# Engineering an antibody Fv against a bacterial Fido domain-containing protein

The target was a bacterial Fido domain-containing protein: MNTVSWDNFCPPEQVHRQIKELLREYNGKKQKTLEDIIDFHVRFERIHPFQDGNGRVGRLILFKECLANNEVPFIITDELKMFYYRRLSQWGHINGYLTDTCLTAQDQYKALLDYFRIPY

The starting Fv, with heavy and light chains each numbered sequentially, was: VH: QVQLVQSGAEVKKPGSSVKVSCKASGYTFSRYGISWVRQAPGQGLEYLGIIWLLINEINYNEKFKGRVTITADKSTSTAYMELSSLRSEDTAVYYCARGYRLLARGYKRGSVWGQGTMVTVSS VL: DVVMTQSPLSLPVTLGQPASISCRSSQSLLDDYGGNLLYWFQQRPGQSPRRLIYEASNLDSGVPDRFSGSGSGTDFTLKISRVEAEDVGVYYCMQGLQFPFTFGQGTKLEIK

Folding the sequences together gives this model.
């Protein structure tokens, strides 16, 4: 079981508290569904805890959490980035938009695994 | 291949209810949303609602508030739309459609619609 | 609700000639990231609708490249560079910015 953490950044006190609470909630679940992983990712990106544009660290954590929970991981490619960011703003209103983008990226990764005959 | 197969045509009396089924095959049912859209004779398309199966979320068109119920049974890969208190103006073809997937290279999914279910409301 | 207005409502076209359909929304469909949440559908006679274009200009899988979409904000256009017999049907625009998603009235394309 992998615990999500962030310890290489020094965000404002409000951001730090919000991330700590988010991690407590997320790490309290023994088994995490794909929905749980995506919800965590969105909330992480909305708190905005890193000053490096936030896409890179958050997406790395997303990839890692998929592996830890027996989900096929996915990468938000350059091709998908604009769709991803457009859909992130809809979270809390029409959550399915971002979920659809993430699932599309996961399907792309599955296609690569299939091409290289890597079982999953 | 990917299919959405809907239940057969229905003739209903005003004041009754109809429940249309939409059975999915050829893909992982829980990964996509299912939309419900209707088309009255000689009219355009009208959105009823959508169920997002992965996150178990439903968005309804408020025009149909209290009359439309959208559900799904993941064990049978079947979505349902129930419309109650039927009126003659509810006479329409009702479609289910798989949610609008963002297409990327290497993924062979376009929009997928059921064949439609004619619901006729007459006395 | 967002109102979608199409023109023309009837579009007779000679085979092999271009066709153009206009769609206007009552409010901007531009999201916070510069994307336009506008979709085009085709409904051939006796068939279910089919998505052609998503987010204003992106061609759906299996749609011929003679179809294209353009526009931003409130004004959008669907173009067919060379109309073929199989293109007969009704074309709808739809906005995906605010639920409920709403459609234009439709444009009936016919071969004259």
């Amino acid at each position: 079981m992998n615990t999500v953490s962030w310890d290489n950044f020094c965000p404002p006190e409000q951001v730090h508290r919000q991330i700590k609470e988010l991690l407590r909630e997320y790490n309290g679940k023994k088994q995490k569904t794909l929905e749980d992983i995506i919800d965590f990712h969105v909330r992480f990106e909305r708190i905005h805890p890193f000053q490096d544009g936030n896409g890179r660290v958050g997406r790395l954590i997303l990839f890692k959490e998929c592996l830890a929970n027996n989900e096929v991981p996915f990468i938000i490619t350059d091709e998908l980035k604009m769709f991803y960011y457009r859909r992130l703003s809809q979270w809390g209103h029409i959550n399915g938009y971002l979920t659809d983008t993430c699932l599309t990226a996961q399907d792309q990764y599955k296609a690569l695994l299939d091409y290289f005959r890597i079982p999953y | 291949q990917v299919q959405l197969v809907q239940s057969g045509a229905e003739v209903k009396k005003p004041g009754s209810s109809v429940k249309v089924s939409c059975k999915a095959s050829g893909y992982t049912f829980s990964r996509y949303g299912i939309s419900w859209v209707r088309q009255a004779p000689g009219q355009g398309l009208e959105y009823l609602g959508i169920i997002w199966l992965l996150i178990n979320e439903i968005n309804y068109n408020e025009k149909f508030k209290g009359r439309v119920t959208i559900t799904a049974d993941k064990s049978t890969s079947t979505a349902y739309m129930e419309l109650s208190s039927l009126r003659s103006e509810d006479t329409a073809v009702y479609y289910c459609a798989r949610g609008y997937r963002l297409l990327a290279r290497g993924y062979k999914r376009g929009s997928v619609w059921g064949q439609g279910t004619m619901v006729t409301v007459s006395s | 609700d967002v109102v979608m207005t199409q023109s023309p409502l009837s579009l007779p076209v000679t085979l092999g000639q271009p066709a153009s359909i206009s769609c206007r929304s009552s409010q901007s469909l531009l999201d916070d990231y510069g994307g336009n949440l506008l979709y085009w559908f085709q409904q051939r006679p006796g068939q279910s609708p089919r998505r052609l274009i998503y987010e204003a200009s992106n061609l759906d899988s299996g749609v011929p490249d003679r179809f294209s979409g353009s526009g931003s904000g409130t004004d959008f256009t669907l173009k067919i560079s060379r109309v073929e017999a199989e293109d007969v049907g009704v074309y709808y625009c739809m906005q995906g910015l605010q639920f409920p998603f709403t459609f234009g009235q439709g444009t009936k394309l016919e071969i004259k």

All structures and binding outcomes described here were predicted by computation, and none came from an experiment.

## Heavy-chain contacts with target D107

The first mutant combined heavy R31Q and R105V. Heavy R31 had formed a salt bridge with target D107 and hydrogen bonds to target Q106 and the L103 backbone, while heavy R105 had only grazed target E79.

The double mutation was predicted to compromise affinity. No reliable pose emerged, so the new contacts were unknown. Losing the salt bridge was a plausible cost, since glutamine carries no charge.

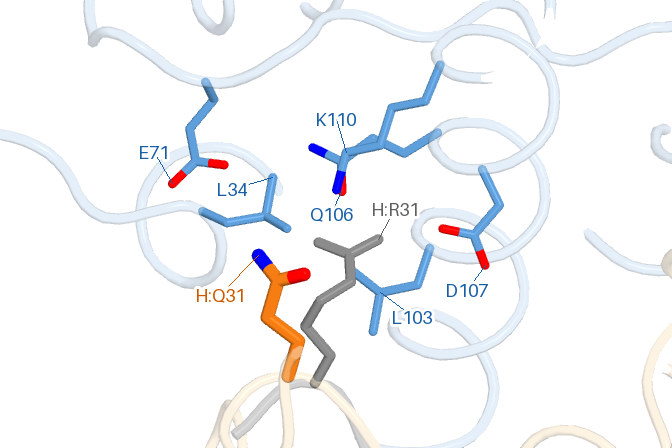
Heavy R31Q is shown with the old side chain in gray, the new one in orange, and target residues, including L103, Q106, D107 and K110, in blue. Only one of the repeated predictions is pictured each time, with dashes for its possible hydrogen bonds; the text follows the consensus of the predictions, so the two can differ.

Heavy W52N and Y107H were tried next. The tryptophan had rested against target I94 and G96, and the tyrosine had packed against target D107 and hydrogen-bonded to it.

Predicted binding after these edits was reduced, and the starting Fv remained the parent sequence. This complex also could not be modelled with confidence. Both replacements were smaller and may have buried less surface.

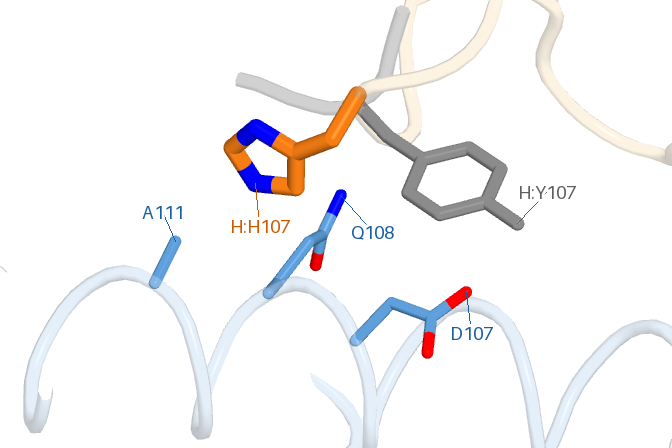
Heavy Y107H is shown with target D107, Q108 and A111.

## The light chain at target F83 and I94

Light N58I replaced an asparagine in CDR-L2 that lay against target F83.

The variant was predicted to bind better and became the parent sequence. Isoleucine kept the contact with target F83, and a hydrocarbon side chain probably suited that aromatic ring better than a polar amide did. Elsewhere, heavy L103 reached target E79, and light F101 drew back from target Y97.

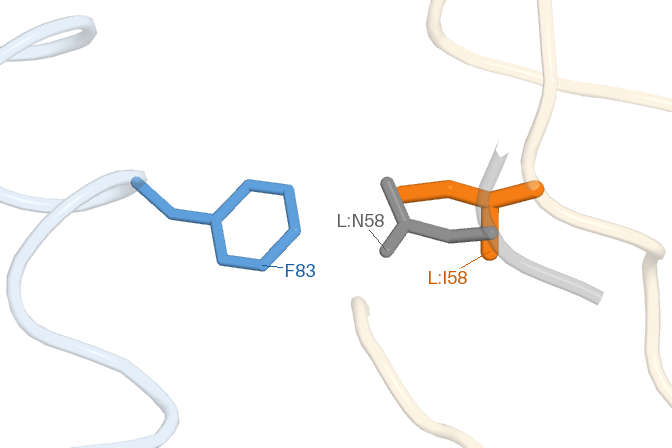
Light N58I is shown beside target F83.

In CDR-L3, light G96E was paired with F99L. The glycine backbone had hydrogen-bonded to target Y97, and the phenylalanine had scarcely reached target I94.

Compared with the parent sequence, modelled binding was stronger, and both edits were kept. Light L99 packed against target I94, whereas light E96 only brushed target R87. Heavy W52 shifted from target I94 to Y97, and heavy E57 gained contacts with target I94 and the N95 backbone. A better fit around this target loop may explain the gain, though neither edit was tested alone.

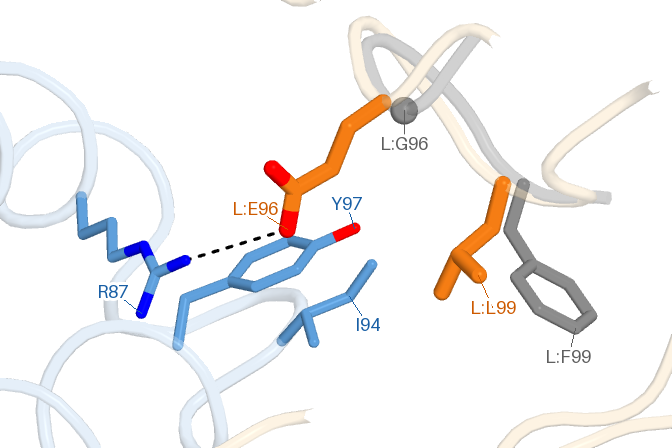
Light G96E and F99L are shown with target R87, I94 and Y97, with the old binder superimposed on the new pose.

## CDR-H3 and the surrounding loops

Heavy E57Y, Y100D and A104R were introduced together. Heavy E57 had packed against target I94 and N95 and hydrogen-bonded to the backbone of N95 and G96. Heavy Y100 had touched target Y97, and heavy A104 had no stable partner.

These mutations were predicted to compromise affinity severely. Heavy Y57 bonded to the target H93 backbone instead, and heavy R104 formed a salt bridge with target E79. The new aspartate lay near target D100, which lost its salt bridge to heavy R101. Charge repulsion and the lost loop contacts probably outweighed the additions.

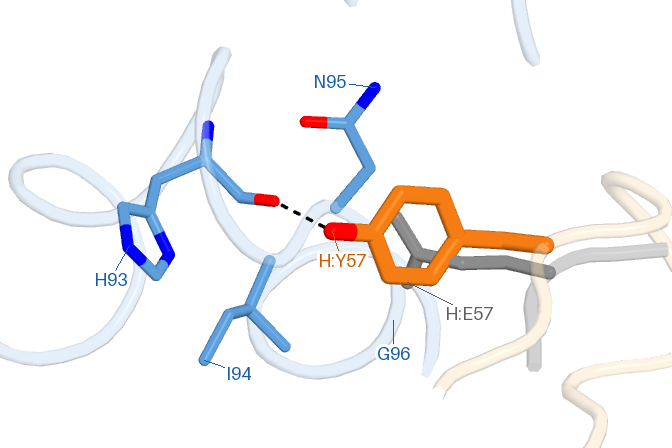
Heavy E57Y is shown with target H93, I94, N95 and G96.

Another mutant carried heavy A104V, Y107L and R109Y. Of the old residues, only the tyrosine had engaged the target steadily, lying against Q108 and bonding to the backbone of D107 and Q108.

This variant was expected to bind better and became the parent sequence. Heavy V104 nestled among target E79, L80, T104 and Q108. Heavy L107 packed against target D107 and Q108, and heavy Y109 hydrogen-bonded to target D107. The heavy R105 backbone also gained a bond to target Q108. Together, the edits appeared to fill unused space along the target helices.

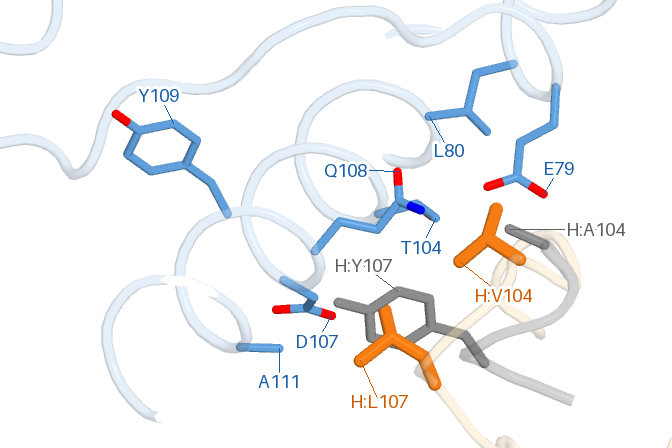
Heavy Y107L and A104V are shown with target residues including E79, L80, T104, D107 and Q108.

## CDR-L1 and the helix bearing target R86

Heavy L107P was combined with light Y33W and Y54W. Heavy L107 had covered target D107 and Q108, light Y33 had lain against target M82, Y85 and R86, and the framework residue light Y54 had grazed target F83.

Relative to the parent sequence, computed binding was weaker. Light W33 kept the same partners and light W54 packed against target F83, but heavy P107 made no lasting contact, and heavy V104 left target E79 and L80. Proline may have distorted CDR-H3 at a cost the larger rings could not repay.

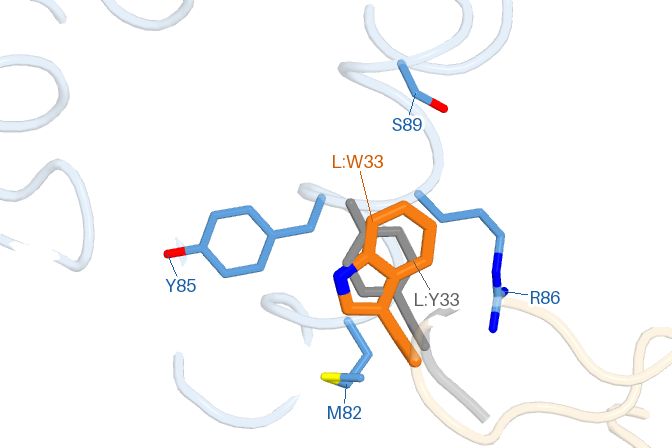
Light Y33W is shown with target M82, Y85, R86 and S89.

The next edits were heavy R31S and L54I with light Y33V and E55T. Heavy R31 had engaged target L103, Q106 and D107, and heavy L54 had touched target L34, T99 and L103. Light Y33 had covered target M82, Y85 and R86, while light E55 had touched target F83 and paired with R86.

The combined mutations were predicted to compromise affinity greatly, and no dependable pose was obtained. Removing salt bridges from both chains was a likely cause, but individual effects could not be separated.

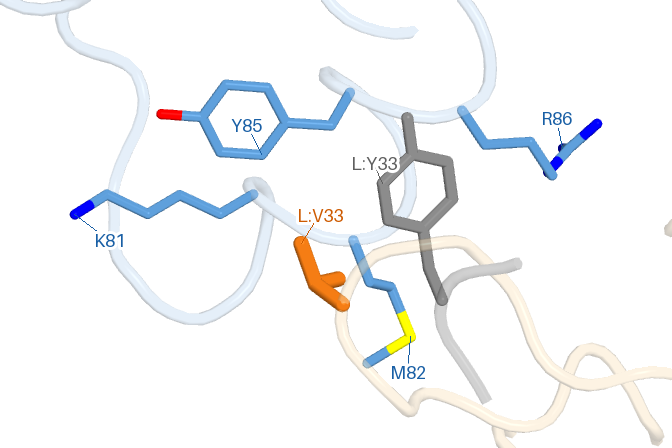
Light Y33V is shown with target K81, M82, Y85 and R86.

## CDR-L3 and its heavy-chain neighbours

Heavy L102P was made alongside light L97F, L99M and F101E. Heavy L102 had packed against target L80, F83 and R87, and light L99 against target I94. Light F101 had skimmed target Y97, and light L97 had no steady contact.

Predicted binding after these edits was improved, and all were carried forward. Heavy P102 retained only target F83, and the new light residues touched the target faintly or not at all. Heavy W52 and R101 gained packing against target D100. The contacts did not readily explain the gain, although proline may have stiffened CDR-H3 in a useful shape.

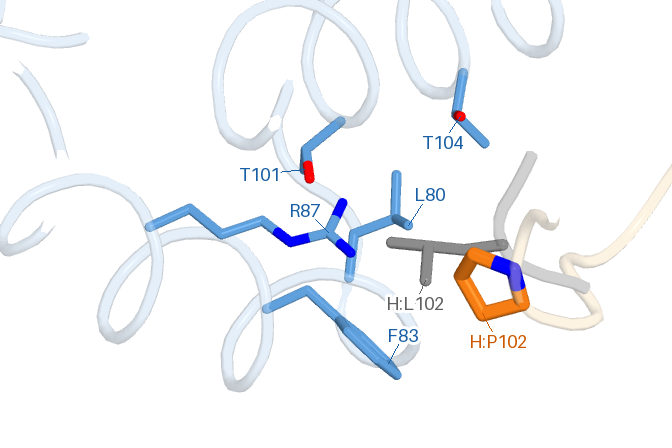
Heavy L102P is shown with target L80, F83, R87, T101 and T104.

Heavy I55T and R105K were then joined with light E96H and M99L. Heavy I55 had rested on target E35 and N95, and the heavy R105 backbone had bonded to target E79 and Q108. Light E96 had brushed target R87 and Y97, as light M99 had target I94.

The variant was predicted to bind worse. Light H96 and L99 packed against target Y97, the leucine also reaching I94. However, heavy T55 lost target N95, heavy K105 lost target Q108, and heavy R101 lost its salt bridge to target D100. These heavy-chain losses probably dominated.

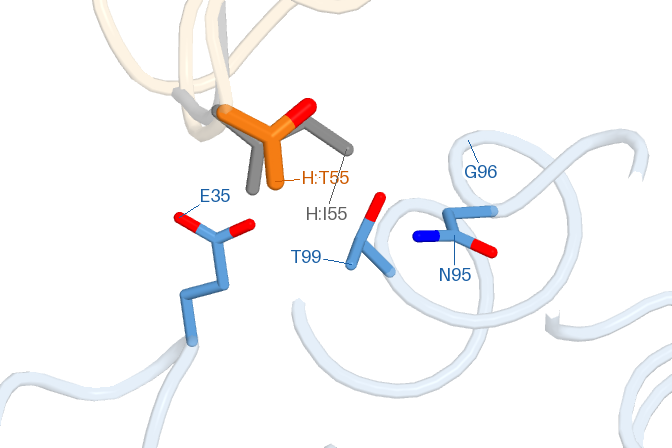
Heavy I55T is shown with target E35, N95, G96 and T99.

Heavy W52F and light Y33F each exchanged one aromatic residue for another. The tryptophan had covered target G96, Y97 and D100, and the tyrosine target Y85 and R86.

Against the parent sequence, modelled binding was much weaker. Light F33 kept the same partners, while heavy F52 traded target D100 for I94. Such modest changes did not account well for so large a drop, though the broad indole ring or the tyrosine hydroxyl may have mattered.

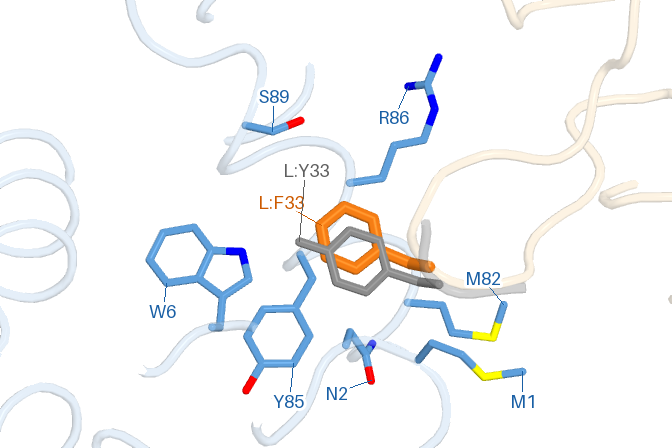
Light Y33F is shown with target residues including M82, Y85, R86 and S89.

## Around target Y97 and D100

Heavy R101L removed an arginine that had formed salt bridges with target D100 and D107 and a hydrogen bond to target T104.

The mutation was predicted to compromise affinity. Leucine found no stable partner, and neighbouring heavy P102 lost target F83. This single edit suggested that the acidic face of the target helix needed a long, positively charged side chain.

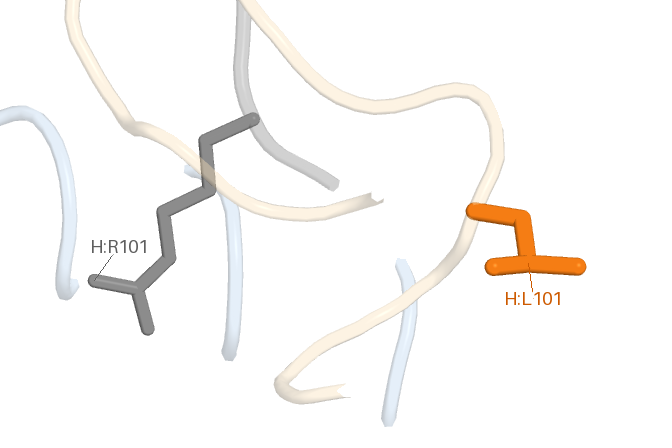
Heavy R101L is shown with the old binder superimposed on the new pose and no target residue near enough to draw.

Light E96M and M99I altered residues at the edge of the interface. The glutamate had just reached target R87 and Y97, and the methionine target I94.

Computed binding after these edits was sharply reduced. Light M96 grazed target Y97 and light I99 packed against target I94, while heavy R101 lost its hydrogen bond to target T104. The contacts left the size of the loss unexplained. Removing a negative charge near target R87, or placing a β-branched residue in the loop, may have contributed.

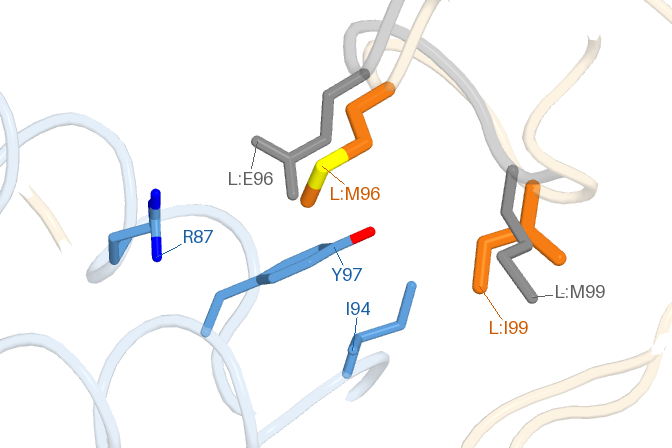
Light M99I and E96M are shown with target R87, I94 and Y97.

Heavy L54N put an amide in place of a CDR-H2 leucine that lay against target T99 and L103.

The variant was expected to bind worse. Asparagine touched the same residues, and the light chain even gained polar contacts with target R87 and Y97. The likely penalty was chemical: an amide buried against a leucine gives up hydrogen bonds to water without replacing them.

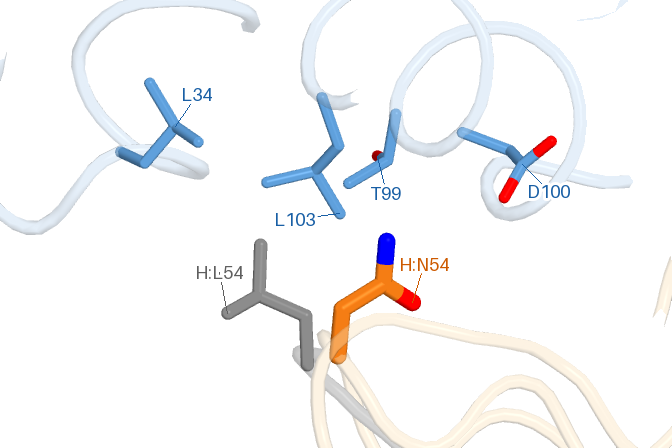
Heavy L54N is shown with target L34, T99, D100 and L103.

Heavy R101Y and P102E changed adjacent residues. The arginine had engaged target D100, T104 and D107, and the proline had leaned on target F83.

Compared with the parent sequence, predicted binding was far weaker. Heavy Y101 met target D100 through packing and a backbone hydrogen bond, but heavy E102 found no steady partner, and heavy V104 lost target L80, T104 and Q108. Making the loop more negative beside an acidic helix probably loosened it.

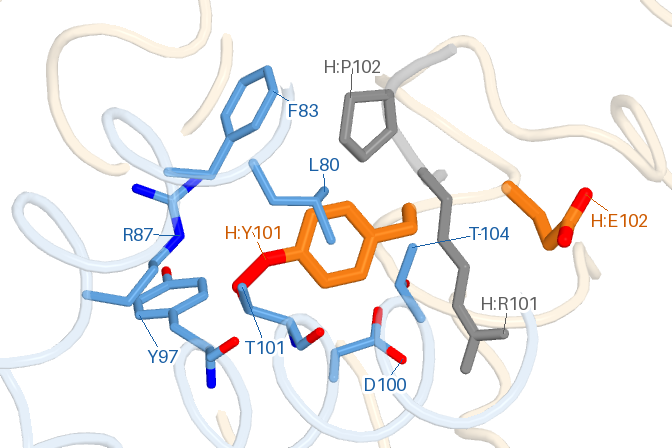
Heavy R101Y and P102E are shown with target residues including F83, D100 and T104.

## The flanks of the interface

Heavy E57A and Y109I were combined with light D31P. Heavy E57 had held target I94, N95 and G96, heavy Y109 had touched target T104 and hydrogen-bonded to D107, and light D31 had formed a salt bridge with target R86.

These mutations were predicted to compromise affinity severely. Neither new heavy residue kept a stable contact, and light P31 merely rested against target R86. None of the replacement side chains could form hydrogen bonds or salt bridges, which probably explained their joint cost.

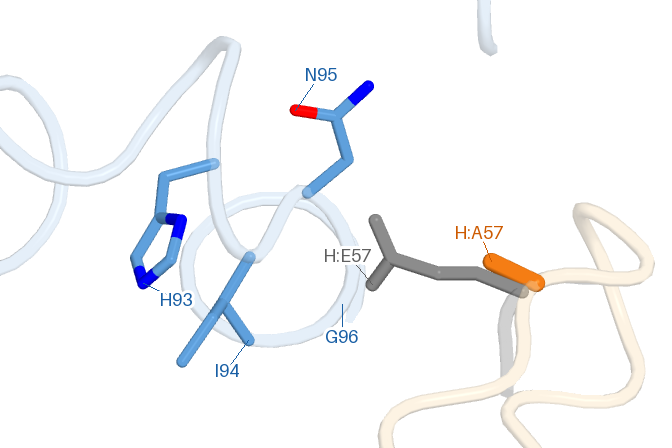
Heavy E57A is shown with target H93, I94, N95 and G96.

Heavy V104P and R105K were tried with light G35I and E96H. Heavy V104 had sat among target L80, T104 and Q108, and the heavy R105 backbone had bonded to target E79 and Q108. Light G35 had skimmed target M82 and R86, and light E96 target R87 and Y97.

Modelled binding after these edits was greatly reduced. Heavy P104 lost target T104, and heavy K105 only grazed target E79. Light I35 and H96 packed against target M82 and Y97, respectively, but light E55 lost target M82 and its salt bridge to R86. A bent CDR-H3 and crowding near light E55 were both plausible causes.

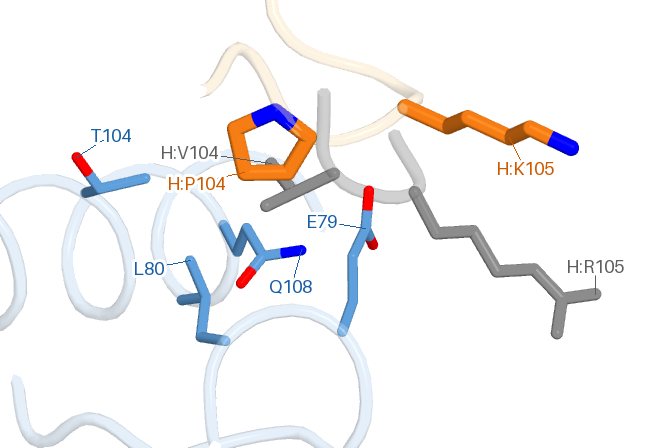
Heavy V104P and R105K are shown with target E79, L80, T104 and Q108.

## The whole interface

The best design carried heavy L102P, A104V, Y107L and R109Y with light N58I, G96E, L97F, F99M and F101E. It was predicted to bind far better than the starting Fv, and its interface was modelled with confidence.

Its sequence was: VH: QVQLVQSGAEVKKPGSSVKVSCKASGYTFSRYGISWVRQAPGQGLEYLGIIWLLINEINYNEKFKGRVTITADKSTSTAYMELSSLRSEDTAVYYCARGYRPLVRGLKYGSVWGQGTMVTVSS VL: DVVMTQSPLSLPVTLGQPASISCRSSQSLLDDYGGNLLYWFQQRPGQSPRRLIYEASILDSGVPDRFSGSGSGTDFTLKISRVEAEDVGVYYCMQEFQMPETFGQGTKLEIK

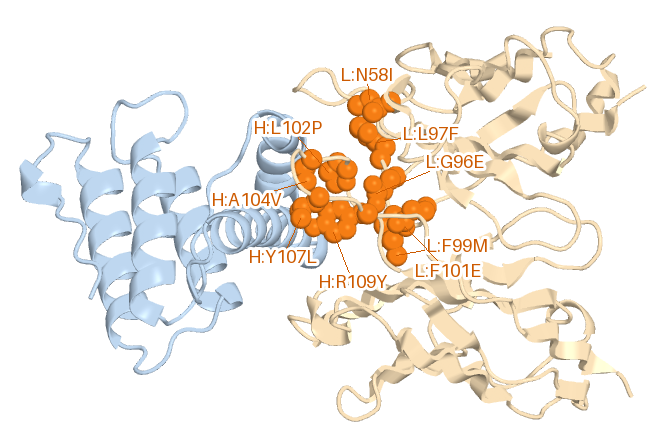
The final complex is shown with the target in pale blue, the binder in pale orange, and side chains that differ from the start as orange spheres.

Along the helix bearing target D100, T104 and D107, the predictions favored positive charge and hydrogen-bond donors: arginine at heavy 101 and, on evidence from combined edits, arginine at heavy 31 and tyrosine at heavy 109. Around these they favored nonpolar packing, with heavy L54 against target L103, heavy V104 and L107 near target Q108, and heavy P102 against target F83. Isoleucine was preferred to asparagine at light 58, although it was not among the final contacts.

The stretch from target I94 to Y97 was best served by a broad aromatic ring at heavy 52, an aliphatic residue at heavy 55, and a glutamate at heavy 57 to accept backbone hydrogen bonds. Target R86 was matched by acidic light D31 and E55 and the ring of light Y33.

The predictions argued against removing the charge at heavy 101 or making heavy 54 polar. Mutants that replaced light E96, added acids to CDR-H3, or put proline at heavy 104 or 107 also fared worse, always in company with other edits. Extra packing at the edges did not compensate when the central heavy-chain contacts were disturbed.